The target was a head-tail joining protein from Paracoccaceae, possibly represented by just one of its domains. The site addressed by the binder, an antibody Fv, comprised several β-strands, their adjoining loops and the C-terminal end of the chain.

Target sequence: MSVFSAAMDVIFTNPAMAVEAVWTSADEAQSRPVRLIWKRPDEELSFGQAQIVAETAVADIRVLDLASPRQGDRLAIGALLYEVIGDPRRDREGLIWTMDLTPL

Starting design: VH: EVKLLESGGGLVKPGGSLKLSCTASGIDISLSFMSWVRQIPEKRLEWVASIYGAGYELYPDSVAGRFTISRDNVRNILYLQMSSLRSEDTALYYCARGFHLSYWGQGTLVTVSS VL: DIVMTQAAFSNPVTLGTSASISCRSTKSVLHGDGTTRLYWYLQKPGQSPQLLIYQLSNRASGVPNRFSSSGSGTDFTLRISRVEAEDVGVYYCAQNLQLLNTFGGGTKLEIK

Here is the predicted structure of the unmutated complex.
Amino acid sequence: MSVFSAAMDVIFTNPAMAVEAVWTSADEAQSRPVRLIWKRPDEELSFGQAQIVAETAVADIRVLDLASPRQGDRLAIGALLYEVIGDPRRDREGLIWTMDLTPL
Amino acid sequence: EVKLLESGGGLVKPGGSLKLSCTASGIDISLSFMSWVRQIPEKRLEWVASIYGAGYELYPDSVAGRFTISRDNVRNILYLQMSSLRSEDTALYYCARGFHLSYWGQGTLVTVSS
Amino acid sequence: DIVMTQAAFSNPVTLGTSASISCRSTKSVLHGDGTTRLYWYLQKPGQSPQLLIYQLSNRASGVPNRFSSSGSGTDFTLRISRVEAEDVGVYYCAQNLQLLNTFGGGTKLEIK
Repeated sequence: MSVFSAAMDVIFTNPAMAVEAVWTSADEAQSRPVRLIWKRPDEELSFGQAQIVAETAVADIRVLDLASPRQGDRLAIGALLYEVIGDPRRDREGLIWTMDLTPL
Repeated sequence: EVKLLESGGGLVKPGGSLKLSCTASGIDISLSFMSWVRQIPEKRLEWVASIYGAGYELYPDSVAGRFTISRDNVRNILYLQMSSLRSEDTALYYCARGFHLSYWGQGTLVTVSS
Repeated sequence: DIVMTQAAFSNPVTLGTSASISCRSTKSVLHGDGTTRLYWYLQKPGQSPQLLIYQLSNRASGVPNRFSSSGSGTDFTLRISRVEAEDVGVYYCAQNLQLLNTFGGGTKLEIK
């Protein structure tokens, strides 16, 4: 186990860093629970604002948890539904998928 | 293979209540976007409820406050509790799965008549 | 509210010829991600509806490529090349923008 792999395991099992979501395949034949890091690009917490300002998002998920994500897959994070846009990208170690998300 | 089977339809008087069931196999209903869609005899399809995620529910105005979608994740059964039924609720009720409504059951007939 | 409108009947078609079924929406069904949230369903006699086309142009699993769909904004067309006897039924268009499904009234396709 590499140091990078061990660090990713800690991050994805930490409820302060990763959230529970439900992944659904694009053809809707499969769904399952996953843990992911939900990142909203260009989003900064604005002091005094109460609403979500980001319209798109980024999610990271371990390859071990989801082997072959594709464009058109969906992620449910709380009450929000997202669709994966574009091709998911792997990190250099091949351990993490990064996916661009658009709200449904 | 995804299979959905509806049951619980029948004849009910206006103002009455009825609970429909949809037994699912080949999927885990607790992880699915699930819907009820009804078909008025002759033609029209009308979406009436959806449930997804941790139990978030969606309804059109026509049934909001009268119908409740729910599920039993242990038995893998989707429910539609209908109350304050009206004659215009007479329809064949389908259970469907997916954001695209990719899988449909056979339907169960609800007749609201005095 | 987005209303989907279809004619109730198409002209009867001869086997092996092409058919077109039209659908119109009162508002655009184009999503912010660039996809058009238009759907086509077929209900064969005595059967439940089945998905044919999702998000304007994608055929559902098992749907032959003689089915195609096109359109823009508010006007949409399902085309069936080389109509076969098994294509008889009622065709429904639908939209699912923001999870709020609405269906057209259905168009009955009949063989001559």

Numbering is sequential along each chain. Binder residues are labelled VH or VL, and residues without a chain label belong to the target. The site included a strand region bearing V22 and S31 to P33, a loop carrying the acidic E28, a largely nonpolar stretch from A76 to L81, and the terminal residues T102 to L104. All structures and binding changes described here were computed, and none was observed experimentally. Each candidate was made from, and compared with, the best design so far, termed the reference.

## Candidate 1

The mutations were VH L31→T + F33→L + R97→H. VH L31 had rested against V22 and S31 to P33, VH F33 had touched L81, and VH R97 had hydrogen-bonded to S31 and the backbone of E28 and A29. The main finding was a weaker predicted interaction with the target. No reliable pose emerged, although the smaller side chains may have fallen short of their partners.

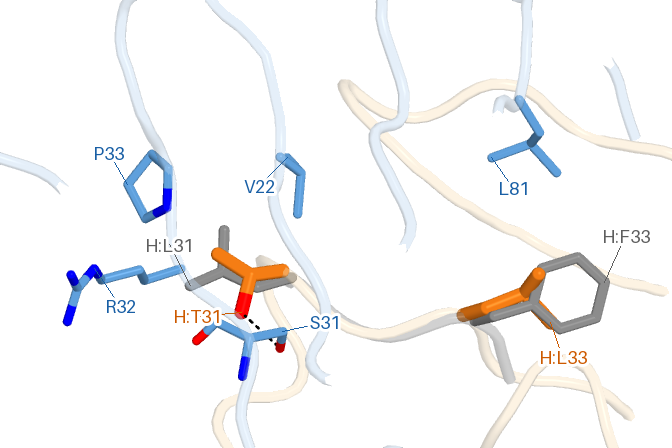
VH L31→T + F33→L beside V22, S31, R32, P33 and L81, with old side chains in gray, new ones in orange and target residues in blue. Throughout, dashed lines are the polar contacts of just the one model drawn; the text follows the consensus of the predictions, so the two can differ.

## Candidate 2

VH Y56→L + R97→Y + S102→H replaced a tyrosine lying against G78 and A79, together with residues that hydrogen-bonded to the E28 loop. The model indicated impaired binding. The new contacts were uncertain, but exchanging a flexible cation and a small hydroxyl for rings plausibly suited this acidic loop poorly.

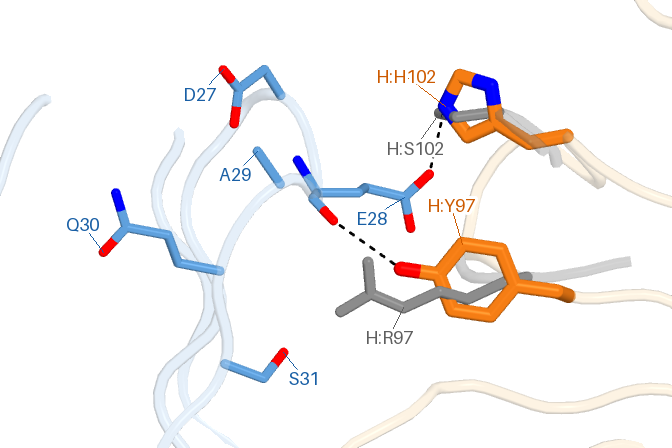
VH R97→Y + S102→H beside target residues D27 to S31.

## Candidate 3

VH L101→R altered a CDR-H3 residue that only grazed E28. The predicted outcome was essentially no change in affinity, and the mutation was not retained. The arginine remained just as peripheral, suggesting that its charge was poorly placed to pair with the glutamate.

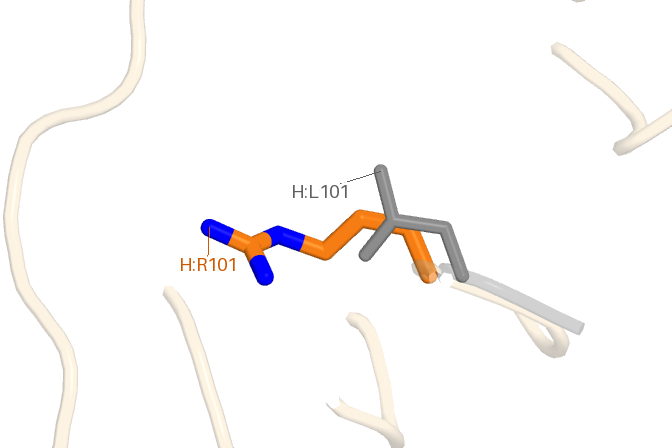
VH L101→R, with no target residue near enough to be drawn.

## Candidate 4

VH L31→N + Y56→R + G98→Y changed the leucine on the V22 patch, the tyrosine beside G78 and A79, and a glycine at the fringe of E28. Together they were predicted to weaken the interaction. The complex could not be placed with confidence, so lost nonpolar packing and crowding at the former glycine remained only possible explanations.

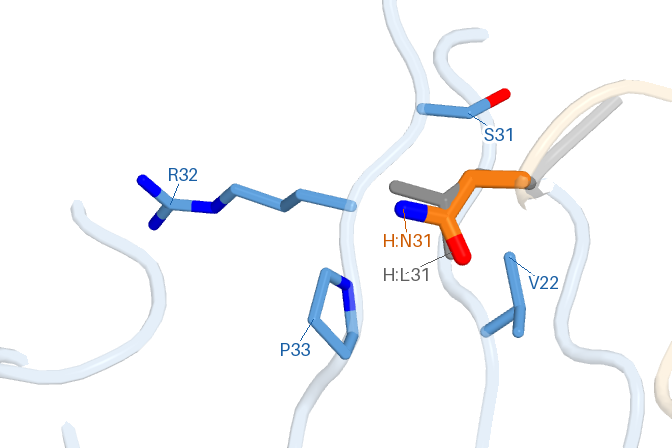
VH L31→N, laid onto the earlier design's pose, beside V22, S31, R32 and P33.

## Candidate 5

This candidate combined VH F99→K + VL H31→F. The phenylalanine had contacted R74 and L104 and bonded through its backbone to E28, while the histidine had touched L104 and hydrogen-bonded to the P103 backbone. Modelled binding was impaired, and the geometry was unresolved. Lysine may have been repelled by R74, and phenylalanine could not have supplied the histidine's hydrogen bond.

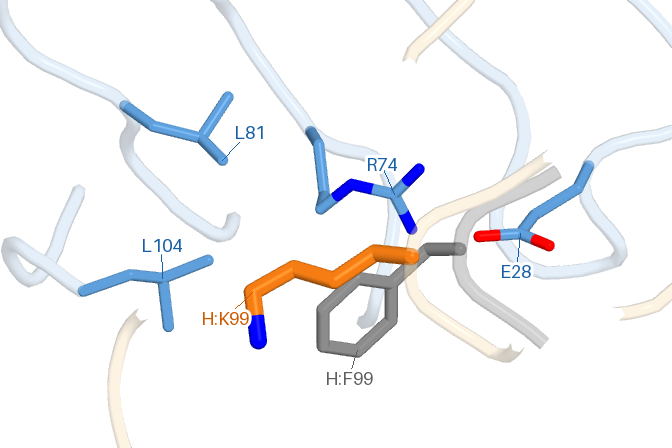
VH F99→K beside E28, R74, L81 and L104.

## Candidate 6

VL D33→N neutralized a CDR-L1 aspartate that lay against T102. The predicted outcome was a gain of affinity, and this candidate became the reference. The asparagine kept the T102 contact and added a hydrogen bond to the P103 backbone. The likely reason was that an amide can donate to a backbone carbonyl, whereas a carboxylate of similar size cannot.

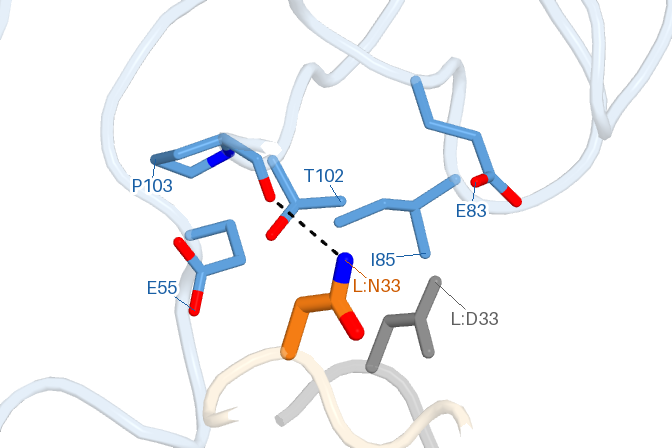
VL D33→N beside E83, I85, T102 and P103.

## Candidate 7

VH L31→R replaced the leucine that covered V22 and S31 to P33 and made a backbone hydrogen bond to S31. The mutation left the predicted interaction about as strong as before and was not kept. Arginine retained only the V22 contact, while VH F99 gained packing against L81, which may have offset the loss.

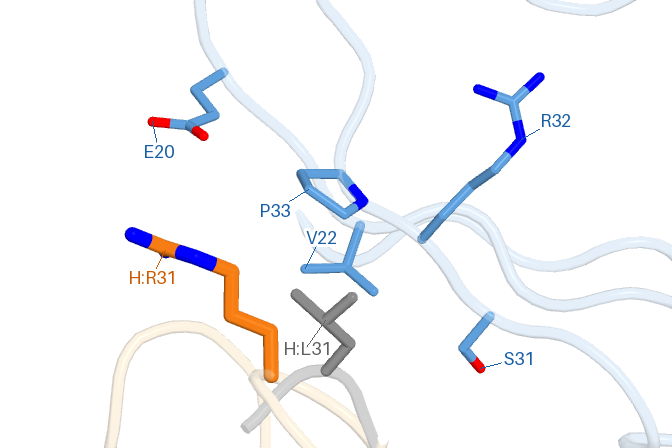
VH L31→R beside E20, V22, S31, R32 and P33.

## Candidate 8

VH I29→V + Y52→I changed an isoleucine without persistent target contact and a tyrosine that touched A79 and L81 and hydrogen-bonded to the A79 backbone. The model returned impaired binding. VH I52 touched only L81, and VH L31 lost its hold on S31 and R32. These losses apparently outweighed a new salt bridge between VL R37 and E83.

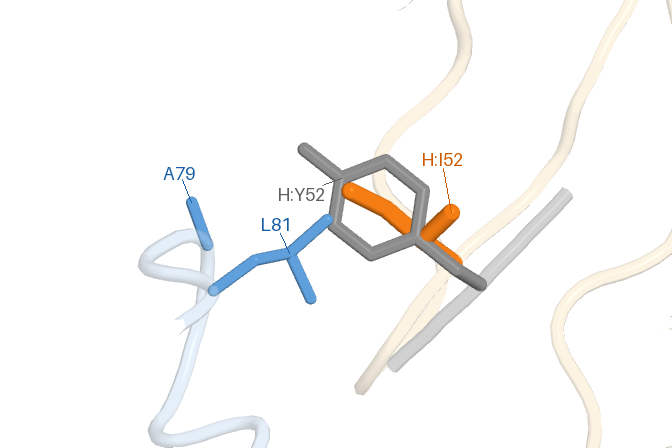
VH Y52→I beside A79 and L81.

## Candidate 9

VL N96→D + L99→M lay in CDR-L3, where the asparagine had no lasting target contact and the leucine met L81. A gain of affinity was predicted, and both mutations entered the reference. VL D96 stayed off the target, and VL M99 still met L81. Elsewhere, VH F99 gained contact with L81, while VH R97 lost its bond to S31 and VH Y103 its contacts with D27 and E28. Flexible methionine may have allowed better packing around L81, but the two mutations were not separated.

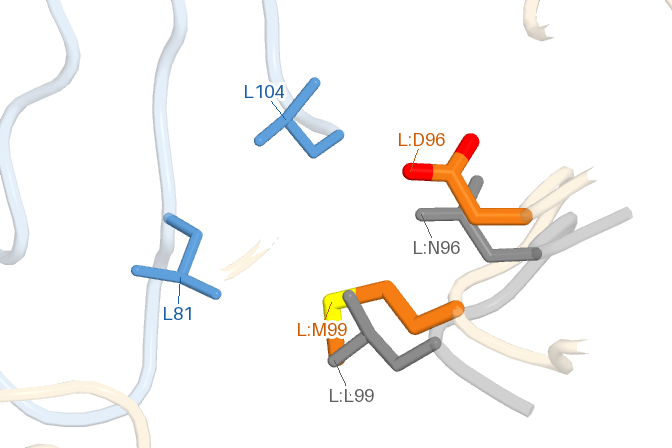
VL N96→D + L99→M with L81 and L104.

## Candidate 10

VH F33→Y + G98→R enlarged the phenylalanine against L81 and the glycine that skirted E28. The key result was a greatly weakened predicted interaction. No dependable structure was obtained; a hydroxyl in a nonpolar contact or an arginine in a confined loop could each have been responsible.

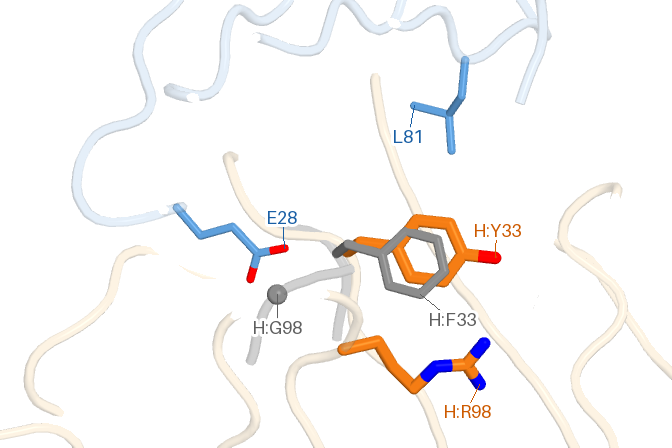
VH F33→Y + G98→R beside E28 and L81.

## Candidate 11

In VH Y52→I + VL R37→A + VL M99→T, the tyrosine had engaged A79 and L81, the arginine had brushed E83 and L104, and the methionine had touched L81. Computed binding was severely impaired, and the pose was uncertain. Trimming both neighbours of L81 may have left that leucine poorly covered.

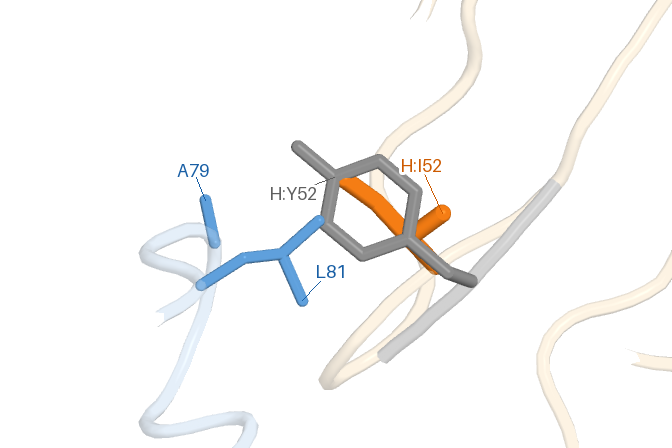
VH Y52→I beside A79 and L81.

## Candidate 12

The mutations were VH Y52→I + VH G55→A + VL Q98→H. Of the original residues, only the tyrosine had steadily contacted the target, at A79 and L81. The predicted outcome was a large gain of affinity, and all three were carried into the new reference.

The pose shifted. VH I52 now met A76, and VH A55 lay against G78 and A79. Both VH A55 and VH Y56 formed backbone-to-backbone hydrogen bonds with G78, and the latter gained packing against L80 and L81. VL H98 rested on L104 and bonded to its backbone through both main chain and side chain. In exchange, VH R97 lost its bond to the E28 backbone, VH F99 left L104, and VH Y56 gave up its packing on G78.

The new backbone pairing in separate parts of the site probably underlay the gain, although no single mutation could be credited. Since VH Y52→I had also appeared in two poorer candidates, its value seemed to depend on the accompanying mutations.

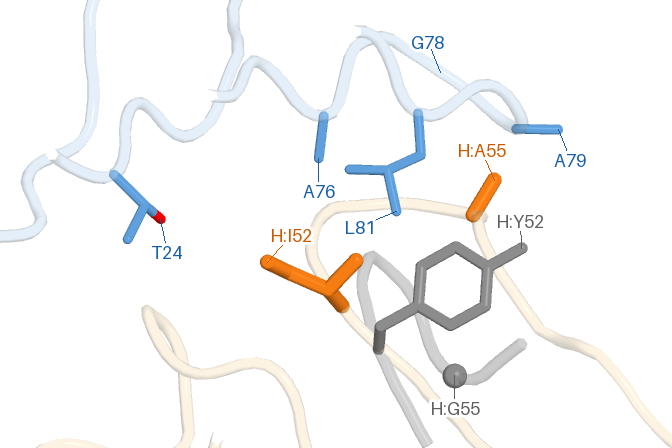
VH Y52→I + G55→A beside T24, A76, G78, A79 and L81.

## Candidate 13

VH Y56→S + VH F99→W + VL R37→Y changed the tyrosine spanning G78 to L81, the phenylalanine among T24, E28, R74 and L81, and the arginine at the margin of E83 and L104. The combination was predicted to weaken the interaction sharply. Without a trustworthy pose the cause stayed open, although serine would have offered much less packing surface and both new rings might have caused crowding.

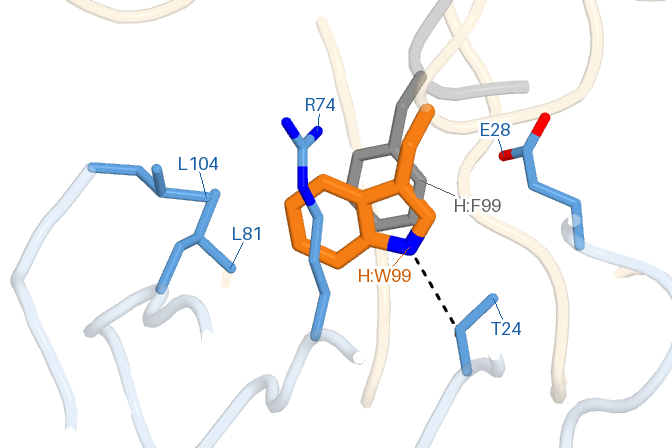
VH F99→W beside T24, E28, R74, L81 and L104.

## Candidate 14

VH R97→L + F99→W replaced the same phenylalanine and an arginine that by now scarcely reached E28. The model showed greatly impaired binding. VH L97 made no stable contact, whereas VH W99 kept the phenylalanine's partners, hydrogen-bonded to T24 and reached L104. Despite these and other gains, VH F33 lost L81, VH Y56 lost L80, and VH A55 lost its backbone bond to G78. The larger ring may have displaced CDR-H2 from the target, though removal of the arginine could also have mattered.

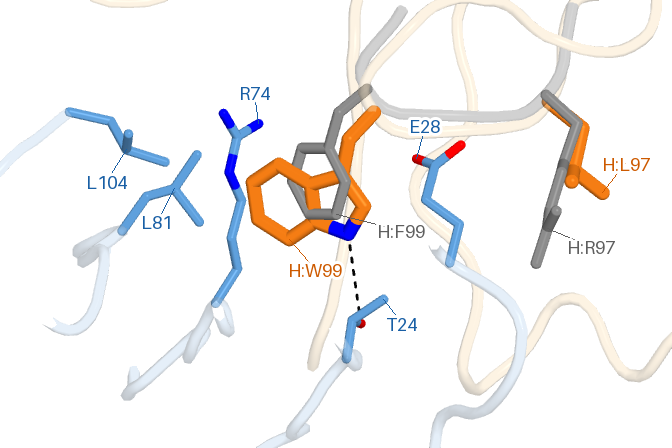
VH R97→L + F99→W beside T24, E28, R74, L81 and L104.

## Candidate 15

VH F33→I + VH A55→L + VL H31→R altered residues that contacted, respectively, L81, the G78–A79 loop and the P103 backbone. The predicted outcome was a large loss of affinity. The arrangement of the complex was unclear, but leucine may have been too bulky where alanine had allowed the backbones to meet, and the other mutations may have added to the cost.

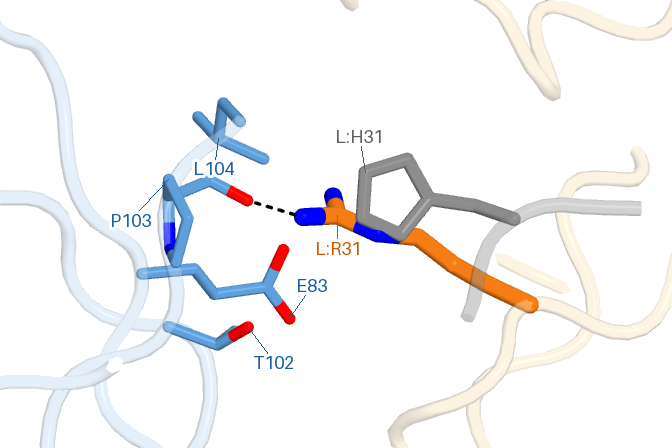
VL H31→R beside E83, T102, P103 and L104.

## Candidate 16

VL H31→R alone replaced the histidine bonded to the P103 backbone. This single mutation greatly weakened the predicted interaction. The arginine formed a salt bridge with E83 and touched L104, but the P103 bond disappeared, as did the bonds from VL H98 to L104 and the contact of VH F33 with L81. The longer side chain seemed to gain its charge pair at the expense of its neighbours, an effect that might also have accounted for candidate 15.

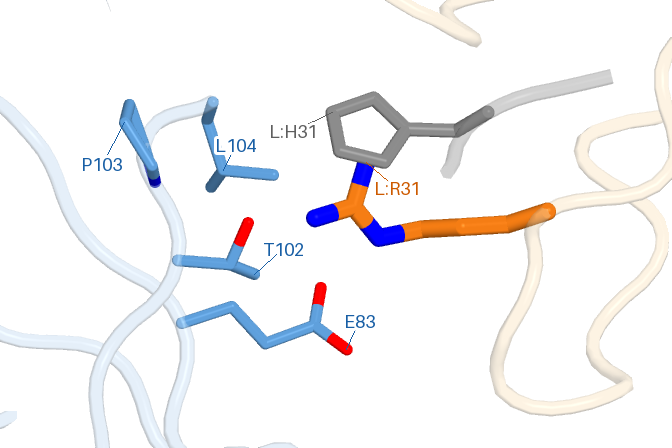
VL H31→R with target residues E83 and T102 to L104.

## Candidate 17

VH L31→F + F99→Y enlarged the leucine on V22 and S31 to P33 and the phenylalanine among T24, E28, R74 and L81. Modelled binding was strongly impaired. VH F31 touched only V22 and P33, while VH Y99 preserved the existing contacts. VH R97 regained its bond to E28 and VL H31 its contact with L104, but VH I52 left A76 and VH A55 detached from G78. As in candidate 14, added bulk may have disturbed the seating of CDR-H2.

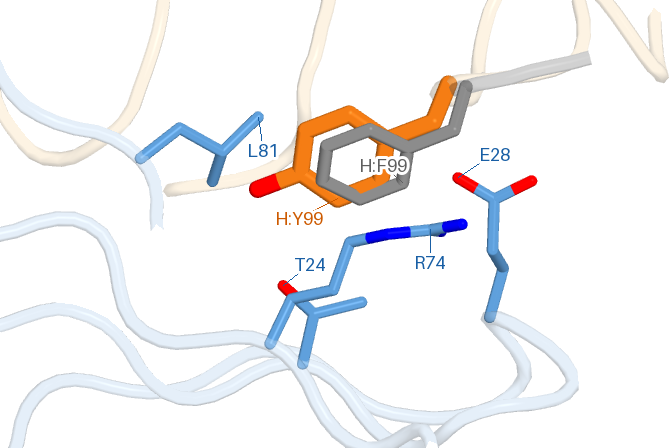
VH F99→Y beside T24, E28, R74 and L81.

## The resulting design

Candidate 12 was the best design overall, with far stronger predicted binding than the start and a confidently modelled interface. It carried VH Y52→I + G55→A and VL D33→N + N96→D + Q98→H + L99→M.

Final design: VH: EVKLLESGGGLVKPGGSLKLSCTASGIDISLSFMSWVRQIPEKRLEWVASIIGAAYELYPDSVAGRFTISRDNVRNILYLQMSSLRSEDTALYYCARGFHLSYWGQGTLVTVSS VL: DIVMTQAAFSNPVTLGTSASISCRSTKSVLHGNGTTRLYWYLQKPGQSPQLLIYQLSNRASGVPNRFSSSGSGTDFTLRISRVEAEDVGVYYCAQDLHMLNTFGGGTKLEIK

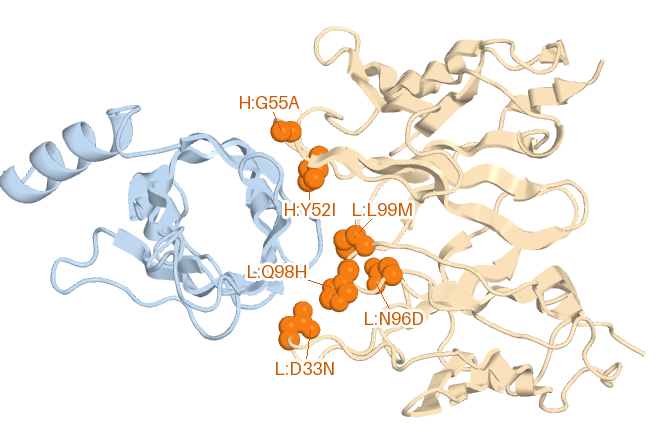
The whole final complex, with the target in pale blue, the binder in pale orange and side chains that differ from the start as orange spheres.

The predictions favored a binder that surrounded L81 with aromatic and nonpolar side chains, namely VH F33, VH Y56, VH F99 and VL M99. Beside this core, they favored a small alanine at VH 55, which joined VH Y56 in pairing with the G78 backbone, and, in that setting, isoleucine at VH 52 against A76. Leucine at VH 31 covered the V22 patch, although arginine was tolerated there in an earlier reference.

Near the target's C-terminus, the preference was for hydrogen-bonding residues of moderate size: histidine at VL 31 for P103, histidine at VL 98 for L104, and asparagine rather than aspartate at VL 33, which bonded to E83 in the final pose. The predictions disfavored arginine at VL 31. They also disfavored replacing VH F33, Y56, R97 or F99 and enlarging VH G98, although that evidence came only from combined mutations. Overall, new salt bridges and larger rings did not raise predicted affinity when the existing backbone hydrogen bonds were lost along the way.